Designing a nanobody against bis(5'-nucleosyl)-tetraphosphatase

How does a protein take hold of a surface crowded with charges? The site considered here, on the asymmetrical bis(5'-nucleosyl)-tetraphosphatase, mixes glutamates with lysines and arginines and offers only scattered nonpolar patches. Water already serves those charges well, so a binder has to compensate for whatever water it displaces.

The target sequence is: MSYDEVSAGAVVFYEGDGVEYLLLLYPAGHWDFPKGNVEPGESPEEAALREIKEETGIEAELIPGFREEVEYWYVKAGRRVRKKVIYFLARAPTKEVKLSWEHKGYAWLPYGQALARATYQTTKQVLAKAHKKLAELQRR

The starting nanobody is: QLQLVESGGGLVQAGGSMRLSCAASRNWVGYKVGWHRQAPGKQRELVAKIDGGTTYYADSVKGRFTISRDNTKNTVYLQMNSLKVEDTAVYYCAAPERGYVEAYWGQGTQVTVSS

In silico complex, binder last:
Amino acid sequence: MSYDEVSAGAVVFYEGDGVEYLLLLYPAGHWDFPKGNVEPGESPEEAALREIKEETGIEAELIPGFREEVEYWYVKAGRRVRKKVIYFLARAPTKEVKLSWEHKGYAWLPYGQALARATYQTTKQVLAKAHKKLAELQRR
Amino acid sequence: QLQLVESGGGLVQAGGSMRLSCAASRNWVGYKVGWHRQAPGKQRELVAKIDGGTTYYADSVKGRFTISRDNTKNTVYLQMNSLKVEDTAVYYCAAPERGYVEAYWGQGTQVTVSS
């Protein structure tokens, strides 16, 4: 099974007094995670880290053992396009964001507020799984 | 270093059309190029973006502006139809610097729409 488009991104979190998650406001008006296309010769992990840095200026660290894939079809120029987005979990060392020209805004939010802010159900589902993973890691 | 050069601006009457060009000095305008505009006294705003095969348009220009790419010329175009006085602005193109939050910007081209 092949995909026409593959993107990678991450649930980016910061650990202060509690955990906060990063959401970006896209030009189309929706809130979602940082993500972008995987380039030739690039792993999904490398693409996720590169896109986080390009979109926010953050040099994040991937957390092992978290990889969530979302697949869907859409129509472009009369043709069906099969797309996959691969999401990782990434620790931000800072909440300082240098927002790229590609986005209208950003927010750092605790889980409940991030869940409410995320526009799409698929985004909410990935966030929930990331939150569960972090809770499991904190009990270790 | 990547250089972006805008061209095609000028004076046009309301209802008219104009095409802007953004030419890159080498093949590095990846899959993301944005057209922005800044009207007098206003903040710069994104009006159109092309990212691979996907396009975005601001609500104020939907149905009137079309962004397109000619890969053989390393050039991205903005076709502007049904122009309005409020489209008057300096138009800039931008492309991301790979691996950095910063972008390359052109020098801008003036578009003036007269009533």
């Amino acid at each position: 099974m092949s995909y026409d488009e593959v993107s990678a991104g991450a649930v980016v979190f910061y650990e202060g007094d509690g955990v906060e998650y990063l959401l970006l406001l896209y030009p189309a008006g929706h809130w979602d995670f940082p993500k972008g296309n995987v380039e030739p010769g690039e792993s999904p992990e490398e693409a996720a880290l590169r896109e986080i840095k390009e979109e926010t200026g953050i040099e994040a660290e991937l957390i092992p053992g978290f990889r969530e894939e979302v697949e869907y079809w859409y129509v472009k120029a009369g043709r069906r396009v099969r797309k996959k987005v691969i999401y990782f979990l990434a620790r931000a060392p800072t909440k300082e964001v240098k927002l790229s020209w590609e986005h209208k805004g950003y927010a750092w939010l605790p889980y409940g507020q991030a869940l409410a802010r995320a526009t799409y159900q698929t985004t909410k589902q990935v966030l929930a799984k990331a939150h569960k993973k972090l809770a499991e890691l904190q009990r270790r | 270093q990547l250089q972006l050069v805008e061209s095609g601006g000028g004076l046009v009457q309301a209802g008219g059309s104009m095409r802007l060009s953004c030419a890159a000095s080498r093949n590095w305008v990846g899959y993301k190029v944005g057209w922005h505009r800044q009207a007098p006294g206003k903040q710069r705003e994104l009006v159109a973006k092309i990212d691979g095969g996907t396009t975005y348009y601001a609500d104020s220009v939907k149905g009137r502006f079309t962004i397109s790419r000619d890969n053989t010329k390393n050039t991205v175009y903005l076709q502007m139809n049904s122009l309005k006085v409020e489209d008057t602005a300096v138009y800039y193109c931008a492309a991301p610097e790979r691996g950095y939050v910063e972008a390359y910007w052109g020098q801008g081209t003036q578009v003036t729409v007269s009533s």

All structures and outcomes here come from computation, and none has been measured at the bench. Residues are numbered sequentially along each chain, not by an antibody scheme. Mutations are always in the binder, and each variant is made from and compared with the incumbent, the best design so far.

1. We begin with Y100S in CDR3, where the tyrosine only grazes the target's K53 and E54. Does this mutation bring about stronger predicted binding than the starting design has? Yes, and the variant becomes the incumbent. Serine grazes the same residues, while elsewhere the binder's E102 gains a salt bridge to target K98 and the binder's R98 stops packing against target E39. Shedding an underused ring may let the loop settle differently.

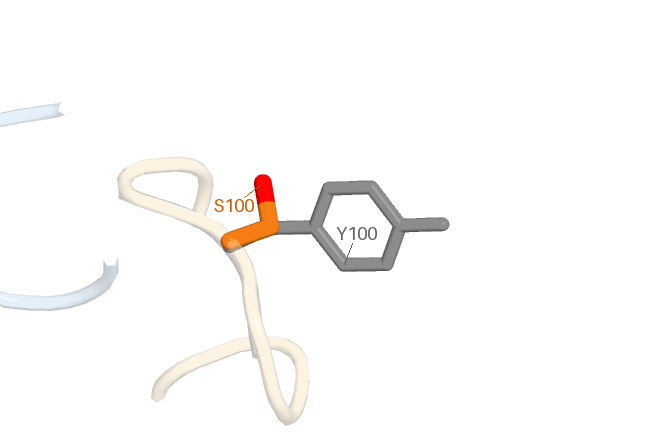
Y100S is shown with the old side chain gray and the new one orange; target residues, blue in these close-ups, are too distant to appear here. Only one of the repeated predictions is pictured each time, with dashes for its possible hydrogen bonds; the description keeps to bonds found in a majority of the models.

2. Next door, V101 rests against the target's E54, G57, K98 and S100. Does V101T do anything to predicted binding at all? Not really, and the incumbent stays. Threonine keeps the contacts with target K98 and S100 and exchanges E54 and G57 for T56. It branches like valine and is nearly the same size, which probably explains the even trade.

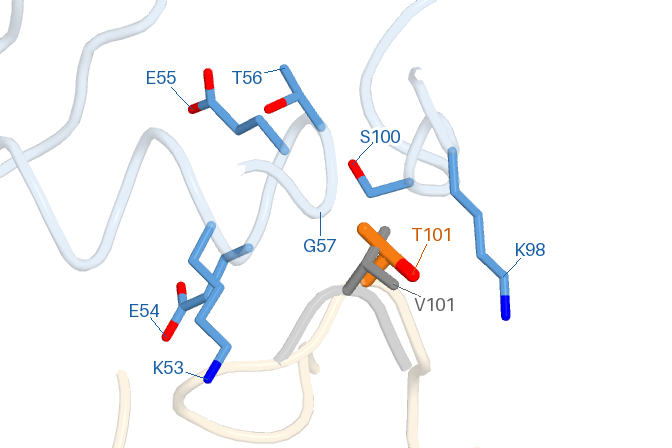
V101T is shown beside target residues K53 through G57, K98 and S100.

3. P96, also in CDR3, lightly touches the target's E54 and W101. Would P96Y be a step backward? Yes, predicted binding worsens greatly, and the binder can no longer be placed on the target with confidence. That leaves no new contacts to inspect, but proline may hold the loop in shape, or the space may be too small for tyrosine.

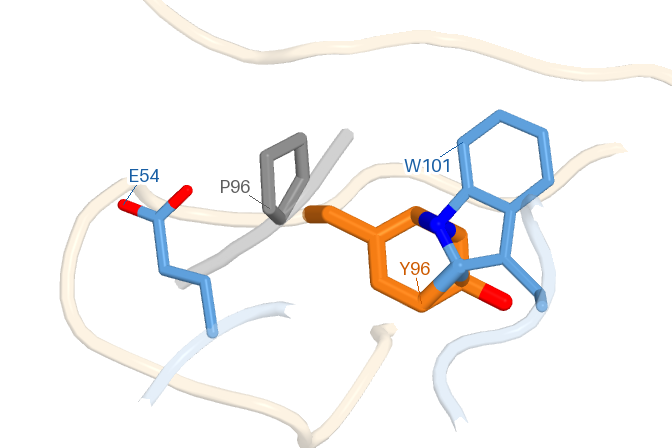
P96Y is shown with target E54 and W101.

4. In CDR2, D51 hydrogen-bonds to target N37 and sits near the like charge of target E102, while Y56 lies against target P27 and A28. With D51L and Y56F together, should we expect a stronger binder than the incumbent, or a weaker one? A far weaker one is predicted, with no reliable bound arrangement. Both mutations remove polar groups, so lost hydrogen bonding is a plausible cause, though we cannot assign it to either.

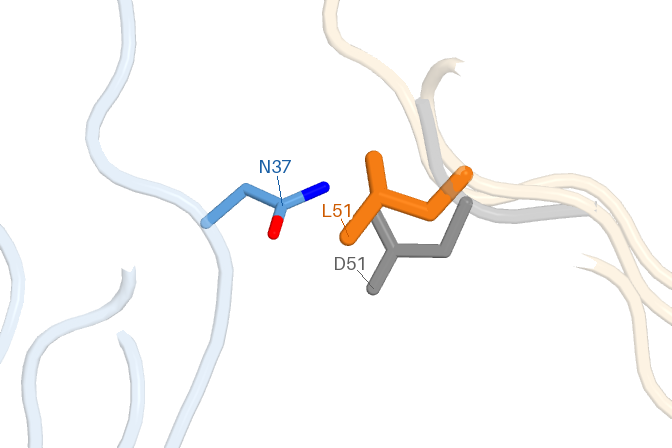
D51L is shown near target N37, with the variant overlaid on the incumbent's pose.

5. K49 in CDR2 lies against target W101 and forms a salt bridge with target E102, and G99 in CDR3 makes a backbone hydrogen bond to target E54. Would K49F with G99K tighten or loosen the grip? The prediction is a much looser grip, and the complex becomes uncertain. Phenylalanine cannot replace lysine's charge pairing, and the new lysine may be unwelcome near target R50 and K53. Either could account for the loss.

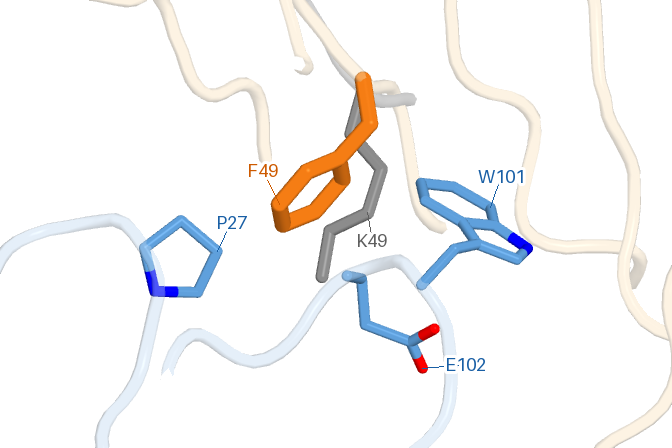
K49F is shown with target P27, W101 and E102.

6. Recall that Y56 covers target P27 and A28, and that P96 brushes target E54 and W101. Does Y56N with P96A yield stronger binding than the incumbent's? No, computed binding weakens sharply, and no dependable placement emerges. One mutation removes an aromatic surface and the other frees a constrained backbone, and this pairing cannot tell us which matters more.

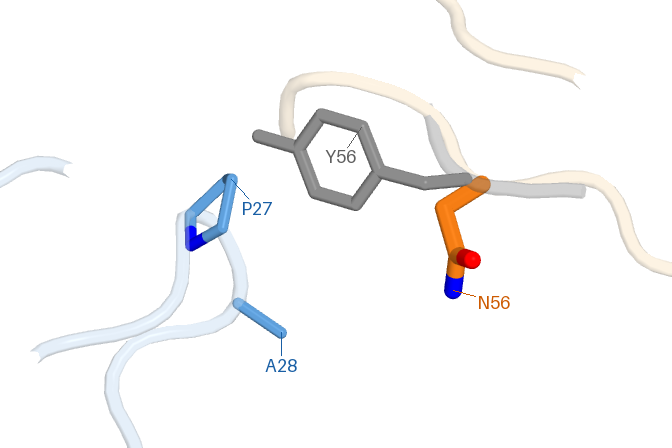
Y56N is shown near target P27 and A28, with the variant overlaid on the incumbent's pose.

7. R98 in CDR3 forms salt bridges with target E39 and E42, and leans on target R50 despite their shared positive charge. Does R98P affect binding at all? Yes, it severely weakens predicted binding and leaves the binder's position in doubt. Proline has no charge to offer the glutamates and restricts the backbone, so the cost may involve both chemistry and loop shape.

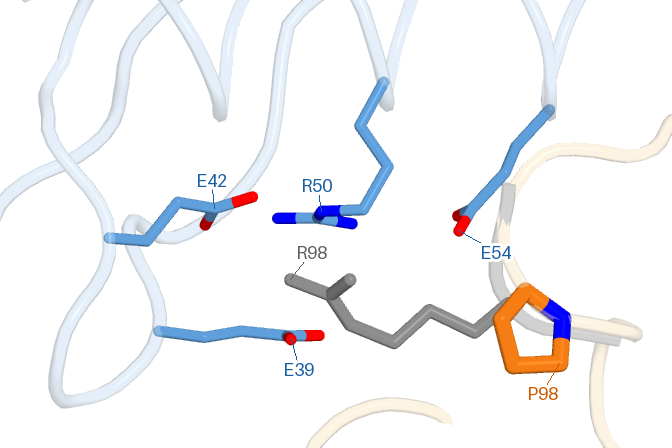
R98P is shown with target E39, E42, R50 and E54.

8. G34 in CDR1 just reaches target W101, and G99 has its backbone hydrogen bond to target E54. Would G34T with G99K set this binder back? Yes, modelled binding is far worse, with no trustworthy complex to examine. Glycine fits spaces and backbone angles that other residues may not. G99K has now appeared in two poor variants, but never alone, so it is only a suspect.

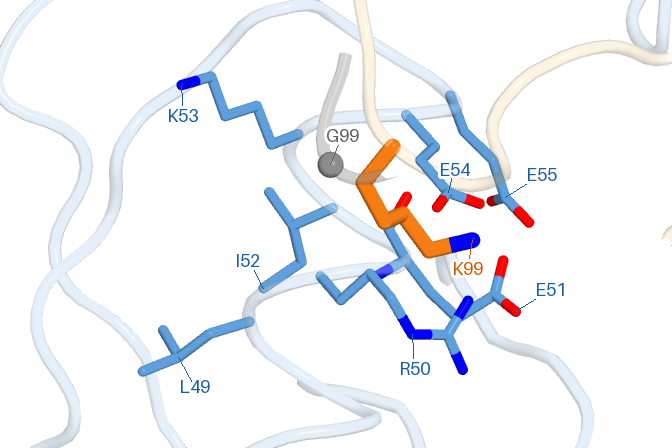
G99K is shown beside target residues L49 through E55, with the variant overlaid on the incumbent's pose.

9. Return to V101, nestled among target E54, G57, K98 and S100. Would V101R tighten the hold or loosen it? It loosens the predicted hold drastically, and no convincing docking remains. Since threonine is tolerated here, the likely trouble is arginine's length, or its positive charge beside target K98. The incumbent still carries only Y100S.

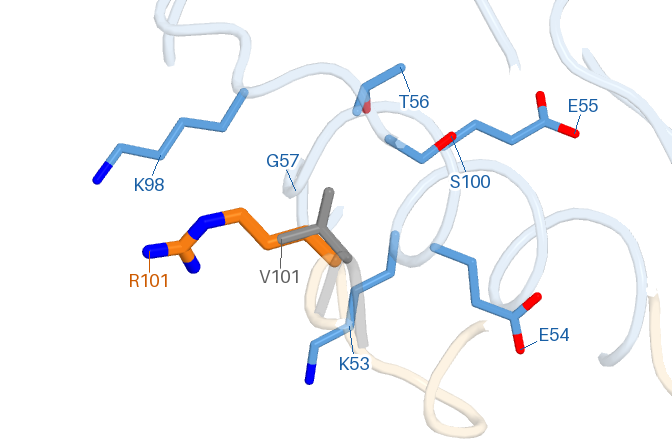
V101R is shown beside target residues K53 through G57, K98 and S100.

10. In CDR2, G53 makes a backbone hydrogen bond to target K76, and T54 hydrogen-bonds to target E5. Which better describes the variant with G53L and T54D, a stronger binder or a weaker one? A stronger one, by prediction, and both mutations join the incumbent. L53 makes backbone hydrogen bonds to target E5 and K76 and packs against E5 and V81. D54 hydrogen-bonds to target Y74, forms a salt bridge with target K83, and has a backbone hydrogen bond to target E5. The added packing and charge pairing seem to outweigh placing an acid near that glutamate, although neither mutation can claim the gain alone.

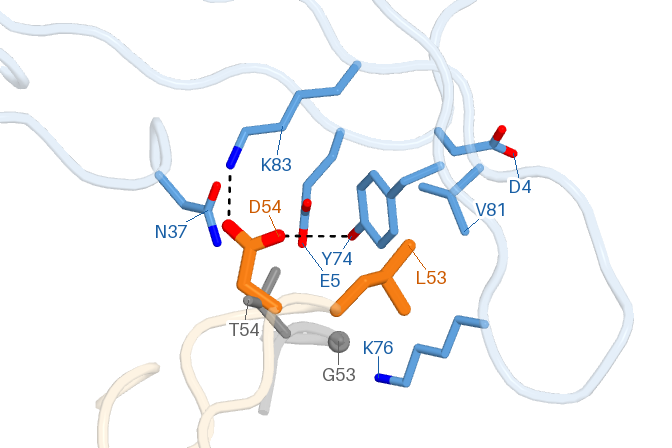
G53L and T54D are shown with target residues including E5, Y74, K76, V81 and K83.

11. R98 still pairs with target E39 and E42 while lying against target R50. Does R98Y produce stronger binding than the new incumbent's? No, predicted binding weakens. Tyrosine keeps the packing against target R50 and hydrogen-bonds to target E42, but the salt bridges are gone. Attraction to the glutamates is apparently worth more than relief from the neighbouring positive charge.

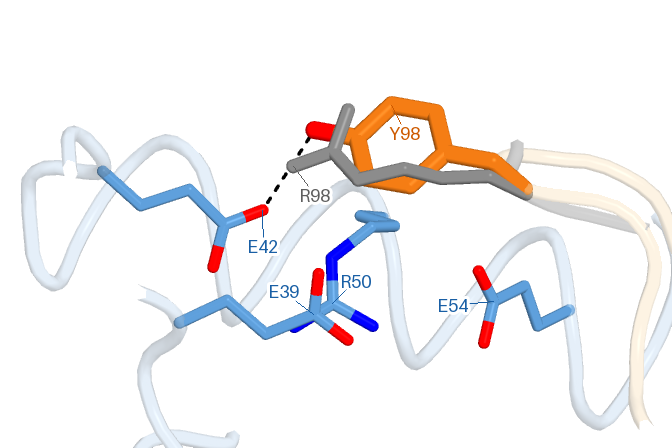
R98Y is shown with target E39, E42, R50 and E54.

12. Y31 in CDR1 rests on target E39 and P40, and L53 on target E5 and V81. Does Y31I with L53G make any difference? Yes, it weakens computed binding. I31 finds no lasting contact, and G53 retains only the backbone hydrogen bond to target K76. Packing disappears at both positions, so either or both may be responsible.

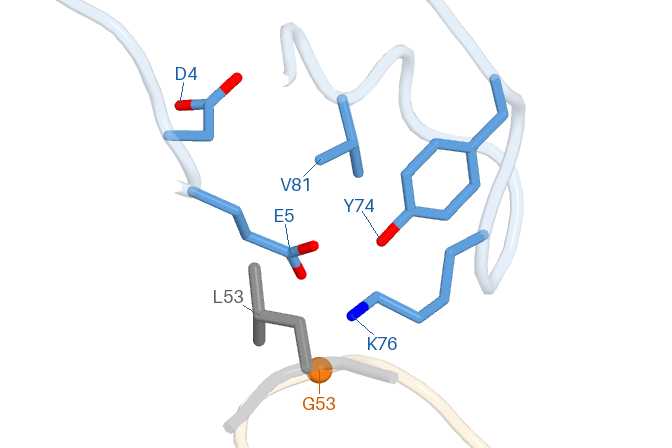
L53G is shown with target D4, E5, Y74, K76 and V81.

13. Now take L53, with its backbone bonds to target E5 and K76, and R98, with its salt bridges to target E39 and E42. Would L53Y with R98Q be a step backward? Yes, a large one in predicted binding. Y53 lies against target E5 and N37, giving up V81 and the backbone bond to E5, while Q98 merely skims target E54. Elsewhere the binder's K32 gains a salt bridge to target E54, but other contacts go, including the bond from binder D54 to target Y74. The ring may displace CDR2 just as CDR3 loses its charge pairing.

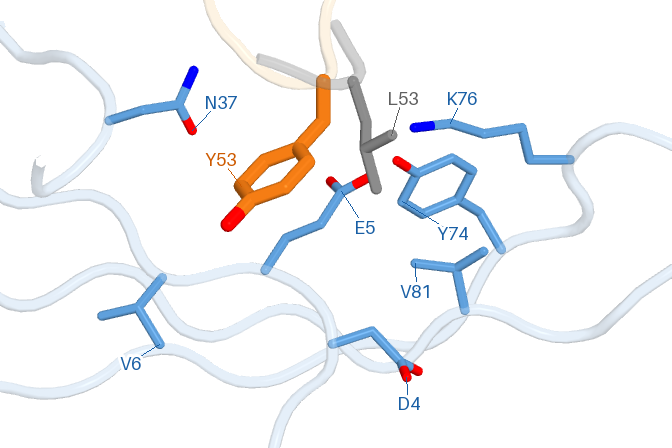
L53Y is shown with target residues including E5, N37, Y74, K76 and V81.

14. L53 sits against target E5 and V81, and Y56 against target P27 and A28. Would L53I with Y56N tighten or loosen the grip? Loosen it, according to the prediction. Isoleucine preserves the packing but loses the backbone bond to target K76, and N56 makes only faint contact with target P27, A28 and H30. New packing around target W101 and E102 apparently fails to compensate. Y56N again accompanies a loss, though its own share is unknown.

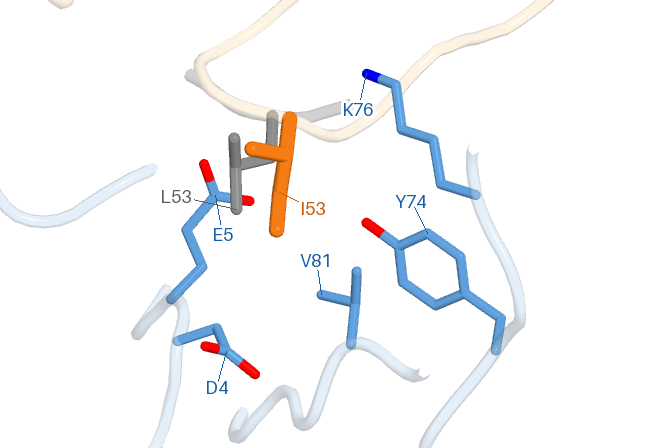
L53I is shown with target D4, E5, Y74, K76 and V81.

15. Consider L53H with R98W, replacing the leucine on target E5 and V81 and the arginine paired with target E39 and E42. Do these bring about stronger binding than the incumbent's? No, modelled binding weakens. H53 packs against target E5 and K76 but leaves V81, and W98 spreads over target E39, E42 and R50 without salt bridges. Covering charged residues is probably a poor substitute for pairing with them, although the histidine may also contribute.

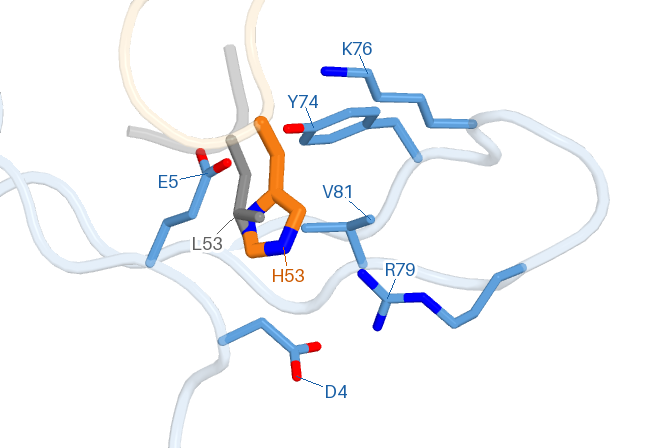
L53H is shown with target D4, E5, Y74, K76, R79 and V81.

16. G99 offers a backbone hydrogen bond to target E54, and V101 now touches target E54, K98 and S100. Does G99Y with V101T do anything to binding? Yes, it strengthens predicted binding, and both mutations are kept. Y99 preserves the backbone bond and lays its ring against target R50, while T101 contacts target T56, K98 and S100. The gain comes even though binder R98 loses its salt bridge to target E42 and binder W105 leaves target W101. Aromatic rings pack well against arginine, and V101T alone is neutral in an earlier background, so tyrosine is the likelier contributor, though it is not tested separately.

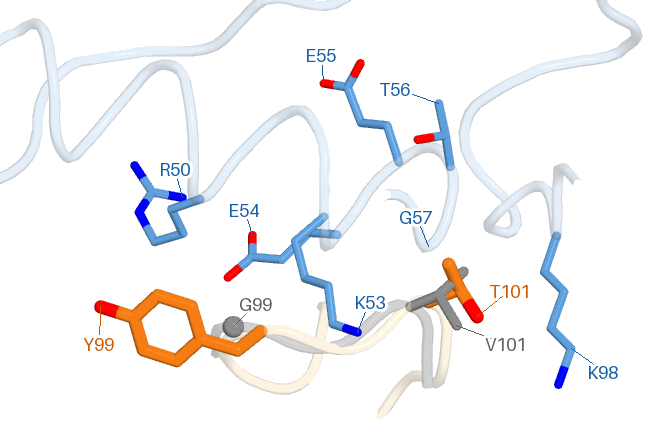
G99Y and V101T are shown with target R50, K53 through G57, and K98.

This last variant is the best design overall. It carries G53L, T54D, G99Y, Y100S and V101T, has a confidently modelled interface, and is predicted to bind far better than the start.

Its sequence is: QLQLVESGGGLVQAGGSMRLSCAASRNWVGYKVGWHRQAPGKQRELVAKIDGLDTYYADSVKGRFTISRDNTKNTVYLQMNSLKVEDTAVYYCAAPERYSTEAYWGQGTQVTVSS

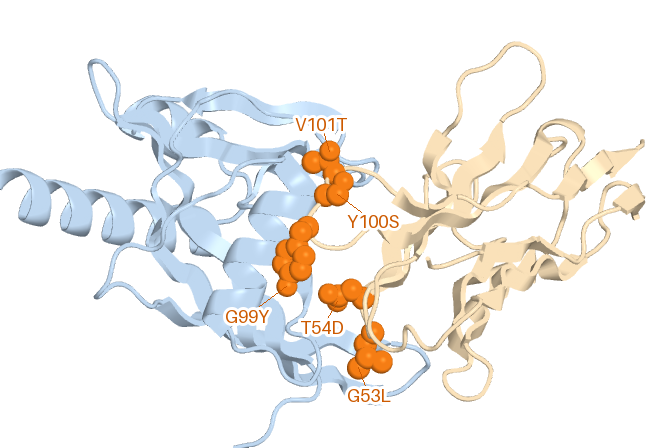
The whole final complex is shown with the target pale blue, the binder pale orange, and the side chains that differ from the start as orange spheres.

So what does this target want? The predictions favor matched charges: binder K32 among target E51, E55 and E102, binder K49 beside target E102, binder R98 facing target E39, and binder D54 facing target K83. They also keep the binder's H36, L46 and K49 around target W101, and its D51 hydrogen-bonded to target N37. K32, H36 and L46 are never mutated, so their importance is inferred from contacts alone.

Around those anchors, the favored binder has leucine at 53 reaching target V81, tyrosine at 56 over target P27 and A28, and tyrosine at 99 against target R50. Its CDR3 keeps proline at 96, a small serine at 100, and a compact valine or threonine at 101. Single mutations argue against a large ring at 96, a long positive side chain at 101, and giving up the arginine at 98. Paired mutations argue, less firmly, against rings at 53, lysine at 99, nonpolar replacements at 49 and 51, and removing the aromatic side chains at 31 and 56.